# Nanobody variants against a Methanomicrobiaceae metal-binding protein

The target is a metal-binding protein from Methanomicrobiaceae, possibly a single domain of it.

Target sequence: MKNELVIEWKHVGRDIENTCERCGVTGRAVMDVVEQIHPILEEEGIAVRFVETVLENEAIADSNSILFNGVPLENLIEGMEVTSTPCASCSCITGQDNVECRAIEYNGERYESIPPELIARAALKALGLE

Starting nanobody (VHH), numbered sequentially along the chain: QVQLQESGGGLVQAGGSLRLSCAASGRTSGTFTMAWFRQTPGKEREFVAAILSFGGSTLYADSVKGRLTISRGNAKNTVSLQMNVLKPDDTAVYYCAAGRTKYFDTDWYWGQGTQVTVSS

In silico complex, binder last:
Amino acid sequence: MKNELVIEWKHVGRDIENTCERCGVTGRAVMDVVEQIHPILEEEGIAVRFVETVLENEAIADSNSILFNGVPLENLIEGMEVTSTPCASCSCITGQDNVECRAIEYNGERYESIPPELIARAALKALGLE
Amino acid sequence: QVQLQESGGGLVQAGGSLRLSCAASGRTSGTFTMAWFRQTPGKEREFVAAILSFGGSTLYADSVKGRLTISRGNAKNTVSLQMNVLKPDDTAVYYCAAGRTKYFDTDWYWGQGTQVTVSS
């Protein structure tokens, strides 16, 4: 069991308020999860850190990825696949035409923004608490 | 302000079951984590179980895993703790709690507690 949970969110764009639509929604979901898990993990002696990593536009394929102590979310939830979908809002951010952005598929559903319940599940899995 | 009221405590024989309930009132909208803690005289309060607002994810202390189950109640803003296969070591005052962290400042709101006594 680790004494720290580091949640890293990688995205293009300047920050959570100035990024593509799907990234912005995901970043807010990460913050919501952090606010929920922090009180309990603190009681268990586990420090929680949120790290925002801004990517260069050339790394758009990795935008909106989330890592838990270095492990990608998709590797913590069985049956999750990474895919891509057209992303008009990132075309504006990067200045490139026909940009495709990262999305995930899980249980027959496609998520362009990652919902907080999947983020919370991955966080607990990374700590061995699920 | 969040106000919490526990119910369901009492005396039960070892191996028995008990169900605790907690009703939350006041400013209960939003992102509170609901939890149960317990305390025996002379010891620090210890974590028992928690349930997150997103997706119903749960956490349990190792000492209660598999025997105690936290769940959201049918009534709005309630949580329950189903306690099975109770042991004398489970004897404690059980507290319902609501926790929230904003800007790394953690606030906990506590109920008055309900006594659980497990006889051998």
């Amino acid at each position: 069991m680790k004494n720290e949970l580091v949640i890293e969110w990688k995205h293009v764009g300047r920050d959570i308020e100035n990024t593509c639509e799907r990234c912005g929604v995901t970043g807010r979901a990460v913050m919501d999860v952090v606010e929920q898990i922090h009180p309990i993990l603190e009681e268990e002696g586990i420090a929680v850190r949120f790290v925002e990593t801004v990517l260069e536009n050339e790394a758009i394929a990795d935008s909106n990825s989330i890592l838990f102590n270095g492990v990608p979310l998709e590797n913590l939830i069985e049956g999750m696949e990474v895919t891509s979908t057209p992303c008009a809002s990132c075309s504006c951010i990067t200045g490139q035409d026909n940009v495709e952005c990262r999305a995930i598929e899980y249980n027959g559903e496609r998520y362009e923004s990652i919902p907080p319940e999947l983020i919370a599940r991955a966080a607990l899995k990374a700590l061995g608490l699920e | 302000q969040v106000q919490l009221q526990e119910s369901g405590g009492g005396l039960v024989q070892a191996g028995g079951s008990l169900r605790l309930s907690c009703a939350a009132s006041g400013r209960t909208s939003g992102t509170f984590t609901m939890a149960w803690f317990r305390q025996t005289p002379g010891k620090e309060r210890e974590f028992v179980a928690a349930i997150l607002s997103f997706g119903g994810s749960t956490l349990y202390a190792d000492s209660v895993k598999g025997r105690l189950t936290i769940s959201r109640g049918n009534a709005k803003n309630t949580v329950s703790l189903q306690m099975n296969v109770l042991k004398p070591d489970d004897t404690a005052v059980y507290y319902c709690a609501a926790g929230r962290t904003k800007y790394f400042d953690t606030d906990w709101y506590w109920g008055q507690g309900t006594q659980v006594t497990v006889s051998s």

All structures and binding changes described here are computed predictions, not measurements.

## The CDR1 and CDR2 loops

After the paired edits F32K in CDR1 and G55M in CDR2, binding is predicted to deteriorate sharply. In the starting design, binder Phe32 only grazes target Gln36, and binder Gly55 makes marginal contact with target Glu117. The variant yields no reliable bound structure, so the effects of the added charge and the added bulk cannot be separated.

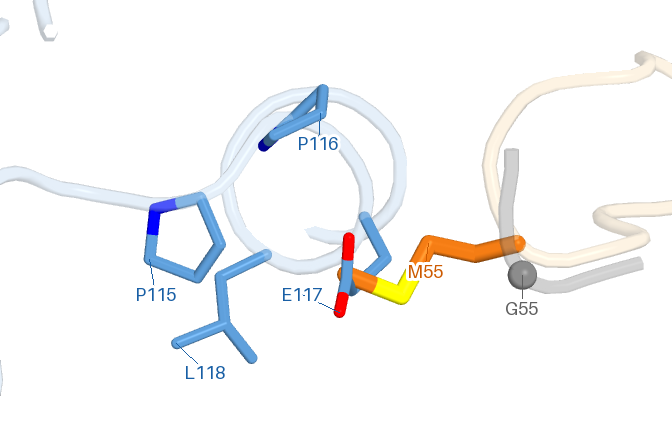
G55M is shown near target Pro116 and Glu117, with the variant laid onto the earlier design's pose and, as in all close-ups, the old side chain gray, the new one orange and target residues blue. The close-ups each come from a single predicted structure, whose polar contacts are dashed; the text goes by what most predictions agree on, which may be fewer bonds.

Variant L52I is predicted to lower affinity. Binder Leu52, in CDR2, rests against target Gln36 and Ile37, whereas the isoleucine variant cannot be placed on the target with confidence. Isoleucine is similarly hydrophobic but branches closer to the backbone, which suggests that shape matters here.

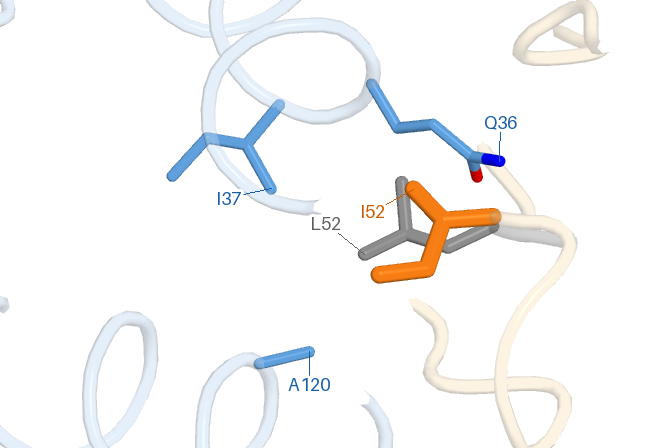
L52I is shown with target Gln36, Ile37 and Ala120.

With F54V, modelled target engagement is comparable to that of the starting design. Binder Phe54, in CDR2, lies across target Asp32, Val33, Gln36 and Pro116, and valine keeps these contacts except the one with Val33. Neighboring binder Ser53 also loses its side-chain hydrogen bond to Gln36. A small hydrophobic group appears sufficient, but the edit offers no gain and is not adopted.

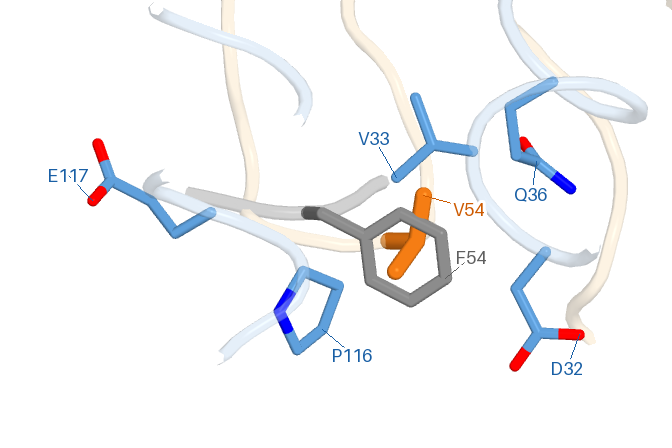
F54V is shown with target Asp32, Val33, Gln36 and Pro116.

Predicted binding deteriorates greatly after S53R. Binder Ser53 hydrogen-bonds to target Gln36 through both its backbone and its side chain, and no dependable arrangement emerges with arginine. Because the side-chain bond disappears in the F54V variant without evident cost, the likelier problem is fitting a long, charged residue so close to Gln36.

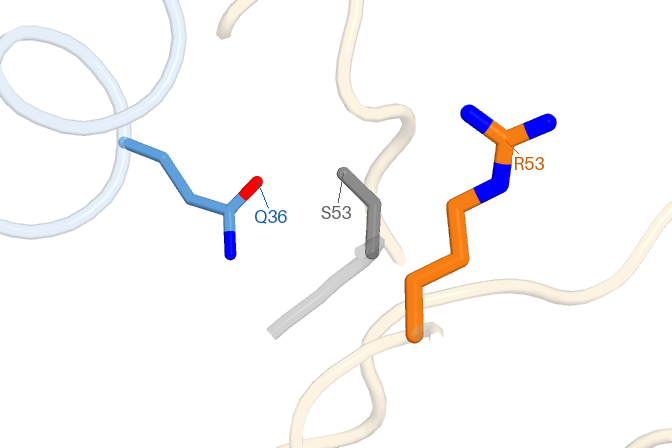
S53R is shown with target Gln36.

The variant combining F54H with T106K, in CDR3, is predicted to be strongly affinity-lowering. Histidine puts a more polar ring where binder Phe54 meets a partly hydrophobic patch, including target Val33 and Pro116. Lysine replaces binder Thr106, which sits against target Pro39 and hydrogen-bonds to target Glu42. The bound structure is too uncertain to show new contacts, and either edit could be responsible.

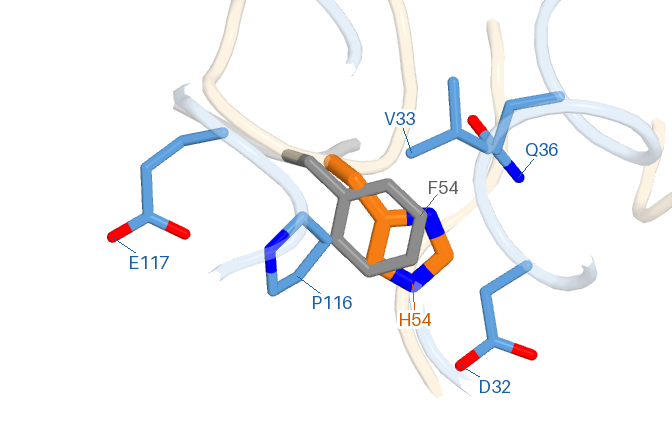
F54H is shown with target Asp32, Val33, Gln36 and Pro116, with the variant laid onto the earlier design's pose.

## CDR2 near target Ile40 and Leu124

The edit L59G leaves computed target engagement about the same. Binder Leu59 only brushes target Ile40, Leu41, Leu124 and Leu129, and glycine stays in faint contact with the last two. Elsewhere in the binder, Phe47 now meets target Leu129, Tyr60 forms a backbone-to-backbone hydrogen bond with it, and Lys65 hydrogen-bonds to the backbone of target Gly128. These contacts may offset the missing side chain, but the edit is not carried forward.

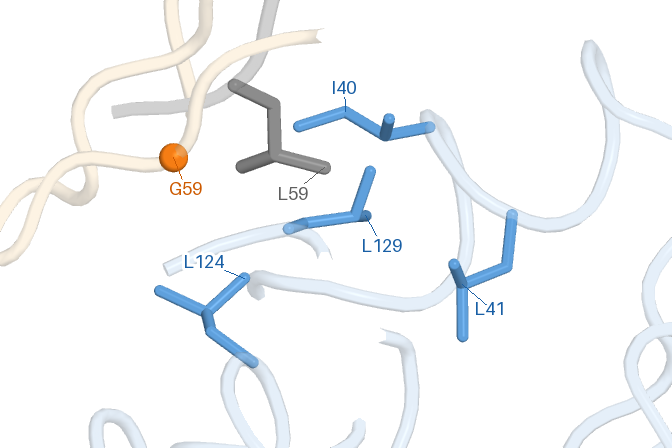
L59G is shown with target Ile40, Leu41, Leu124 and Leu129.

Binding after S57G is predicted to deteriorate. Binder Ser57 has only slight contact with target Ala120 and Leu124, yet the glycine variant has no well-defined placement. The contacts do not explain this result, although added flexibility in a glycine-rich loop is one possibility.

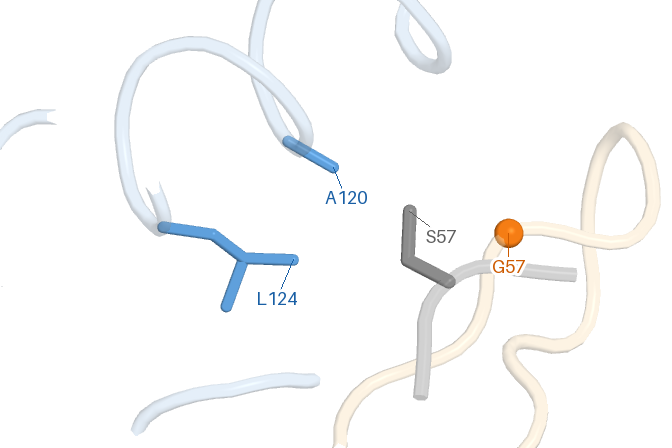
S57G is shown with target Ala120 and Leu124.

## The surface facing target Gln36 to Glu43

Variant A50Y is expected to lower affinity. The methyl group of binder Ala50, at the base of CDR2, fits against target Ile40, which is also covered by binder Thr33, Phe47 and Trp108. The tyrosine variant gives no trustworthy complex, plausibly because this crowded spot has no room for a ring.

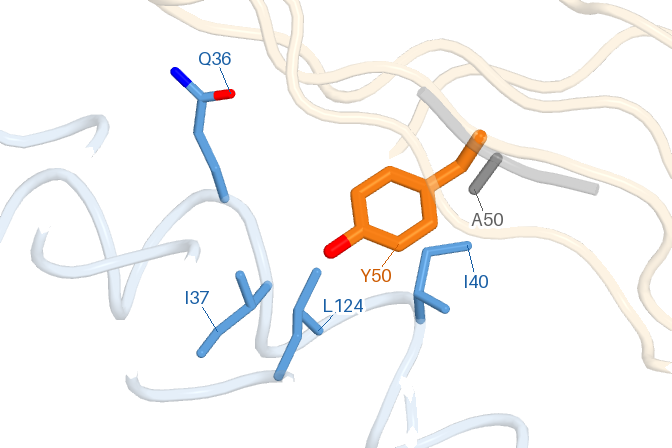
A50Y is shown with target Gln36, Ile37, Ile40 and Leu124.

With T33N, predicted target engagement is greatly reduced. Binder Thr33, in CDR1, hydrogen-bonds to the backbone and side chain of target Gln36 while leaning on target Ile40. The asparagine variant does not settle into a credible position. Threonine's compact pairing of a hydroxyl and a methyl group probably suits these adjacent polar and nonpolar partners better than an amide does.

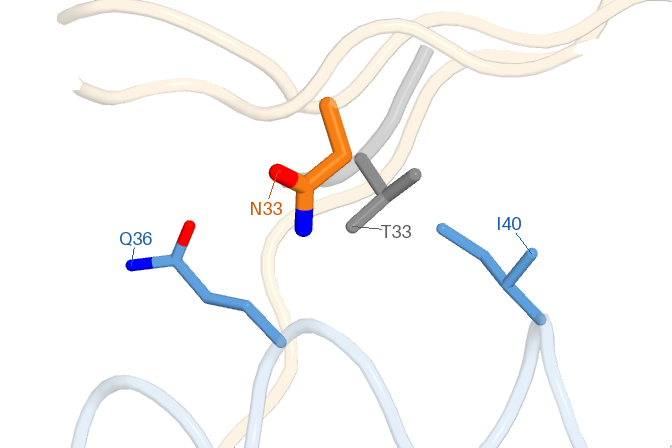
T33N is shown with target Gln36 and Ile40.

After L52I together with W108M, modelled binding deteriorates. Binder Ile52 keeps the contact with target Ile37 but trades Gln36 for Leu124. In CDR3, binder Trp108 spans target Pro39, Ile40 and Glu43, whereas the narrower methionine misses Pro39. The hydrogen bonds from the binder's Ser53 backbone to target Gln36 and from its Thr106 to target Glu42 also disappear.

Binder Arg45 gains a salt bridge with target Glu43, and binder Thr101 comes to rest on target Glu35, but these evidently do not compensate. Since L52I is unfavorable by itself, the effect of W108M remains unresolved.

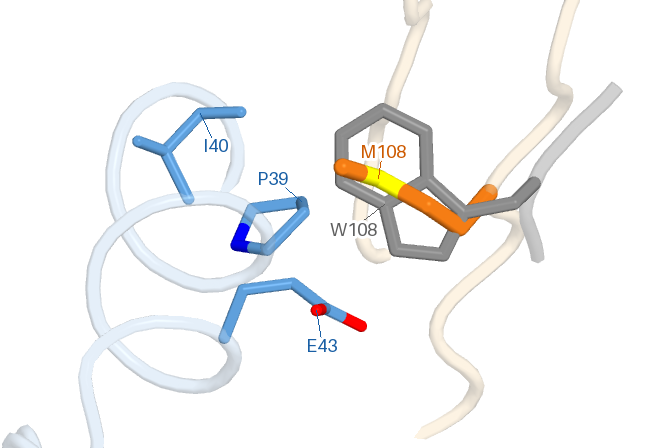
W108M is shown with target Pro39, Ile40 and Glu43.

## CDR3 along the target helix

The variant pairing F54V with G99A is predicted to enhance affinity. Binder Gly99, in CDR3, scarcely reaches target Pro39, while alanine packs against its ring. Binder Val54 retains contact with target Gln36 and Pro116, gives up Asp32 and Val33, and adds a hydrogen bond from its own backbone to Gln36. Binder Ser53 again loses its side-chain bond to that glutamine.

Further along CDR3, Thr101 exchanges its contacts with target His38 for packing on Glu35, and Phe104 gains contact with target Val34. Because F54V alone makes little difference, the gain probably depends on G99A, by itself or in cooperation with the valine. The added methyl may fill a small gap and steady the loop. Both edits are carried forward, making this the best design so far.

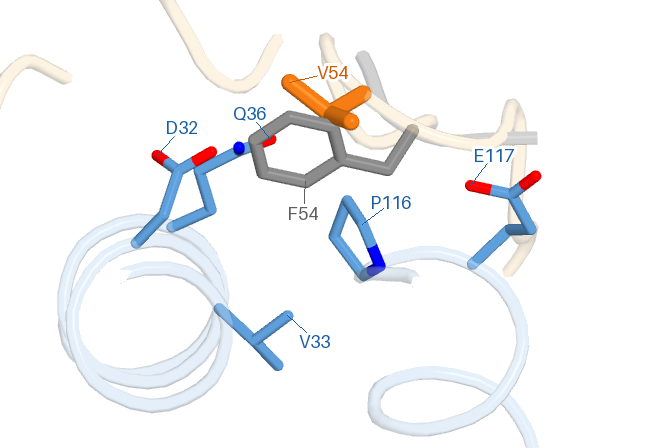
F54V is shown with target Asp32, Val33, Gln36 and Pro116.

With T101G and K102S, computed target engagement falls far below that of the best design so far. Binder Thr101 lies against target Glu35 and hydrogen-bonds to its backbone, and glycine leaves only a trace of contact. Binder residue 102 is in marginal contact with Glu35 as either lysine or serine.

Binder Phe104 also comes away from target Val34 and His38, while binder Tyr103 picks up Val34 and a hydrogen bond to the backbone of target Val48. Losing the threonine may unseat the loop, and losing a positive charge near a glutamate may contribute, but the edits are not separated here. Neither is kept.

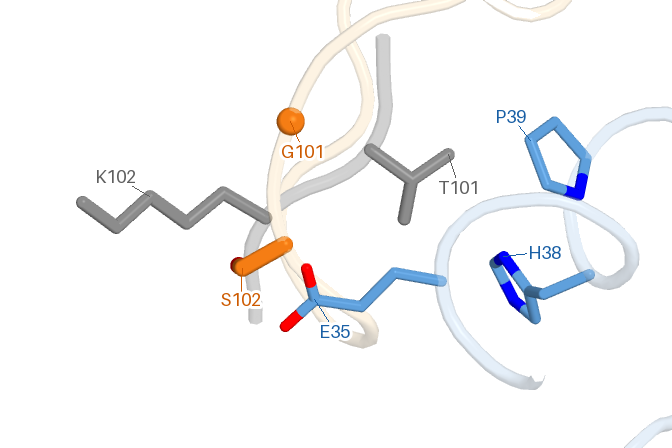
T101G and K102S are shown with target Glu35, His38 and Pro39.

## CDR1 and CDR2 beside target Asp32 and Glu117

After F32K alone, binding is predicted to improve. In the best design so far, binder Phe32 has no consistent contact with the target. Lysine forms a salt bridge with target Asp32 and lies along target Gln36, while binder Val54 gains contact with target Glu117. A long, positively charged side chain appears to suit this acidic stretch of helix. F32K joins F54V and G99A in the best design so far.

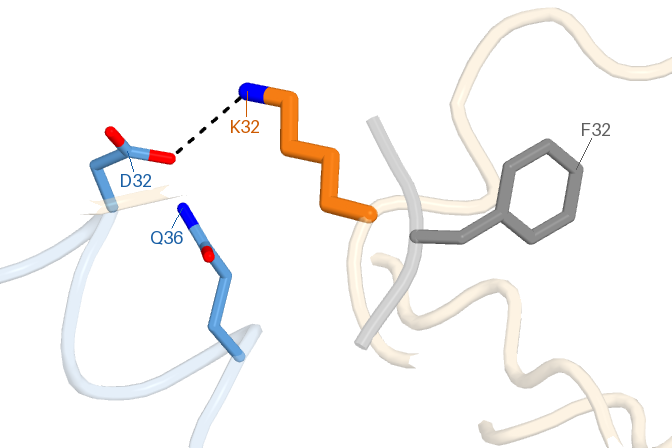
F32K is shown with target Asp32 and Gln36.

Variant G55M is predicted to lower affinity substantially. Binder Gly55 lies just within reach of target Glu117, and with methionine the complex cannot be modelled reliably. The loop may need a backbone conformation that favors glycine, or there may be no space for a side chain. This result suggests that G55M also drives the loss in the earlier pairing with F32K, although the background design differs.

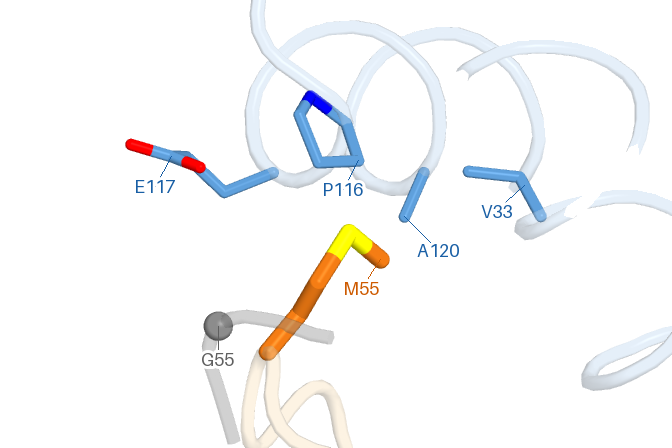
G55M is shown with target Val33, Pro116, Glu117 and Ala120, with the variant laid onto the earlier design's pose.

Combining L52I with K102S greatly reduces modelled target engagement relative to the best design so far. Binder Ile52 keeps the leucine's contact with target Gln36 but loses Ile37, and binder Ser102, like the lysine, hardly meets target Glu35. Binder Phe104 again leaves target Val34 and His38.

A restored hydrogen bond from binder Ser53 to target Gln36 does not make up the difference, nor do new contacts of binder Leu59 with target Ile40 and binder Tyr103 with target Met31. Both variants containing K102S displace Phe104, hinting that Lys102 supports the CDR3 arrangement, but that edit is never tested alone. Neither edit is adopted.

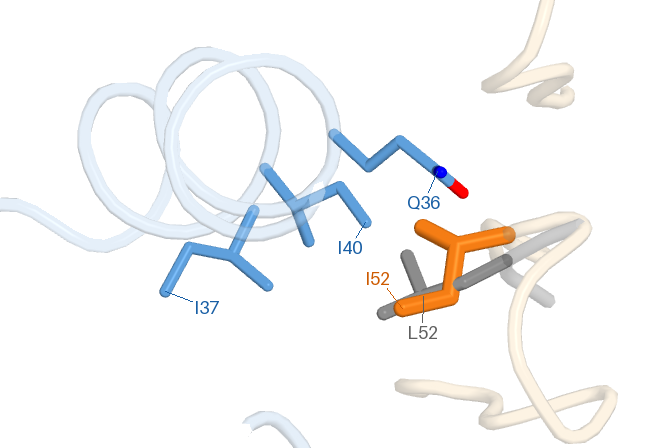
L52I is shown with target Gln36, Ile37 and Ile40.

## The interface as a whole

The best design overall carries F32K, F54V and G99A. It is predicted to bind far better than the starting nanobody, with moderate confidence in the modelled interface.

Final sequence: QVQLQESGGGLVQAGGSLRLSCAASGRTSGTKTMAWFRQTPGKEREFVAAILSVGGSTLYADSVKGRLTISRGNAKNTVSLQMNVLKPDDTAVYYCAAARTKYFDTDWYWGQGTQVTVSS

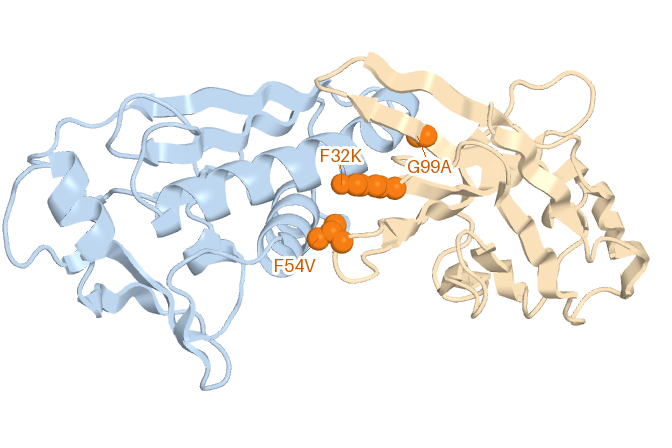
The whole final complex is shown with the target pale blue, the binder pale orange and the side chains that differ from the start as orange spheres.

The predictions favor a binder that closely follows the target helix from Asp32 to Glu44. Target Gln36 calls for compact hydrogen-bonding partners, supplied by binder Thr33 and the backbone of Ser53 and Val54. Binder Leu52 covers target Gln36 and Ile37, and either valine or phenylalanine at binder position 54 reaches target Pro116. Lysine at binder position 32 supplies a complementary charge for target Asp32.

Target Pro39 and Ile40 favor well-fitted nonpolar groups: small alanines at binder positions 50 and 99, with Thr106 and the aromatic Phe47 and Trp108 around them. Binder Phe37 covers target Glu43. In CDR3, the favored arrangement keeps Thr101 on target Glu35, Lys102 nearby, and Phe104 against target Val34, His38 and Val48, though their individual contributions are unresolved.

The predictions argue against bulky replacements at binder positions 50, 53 and 55, as well as isoleucine at 52, asparagine at 33 and glycine at 57. The pairs F54H with T106K and T101G with K102S are also disfavored. Although the target surface is acidic, added positive charge is favored only at binder position 32, where it reaches a carboxylate from a site that previously made little or no contact.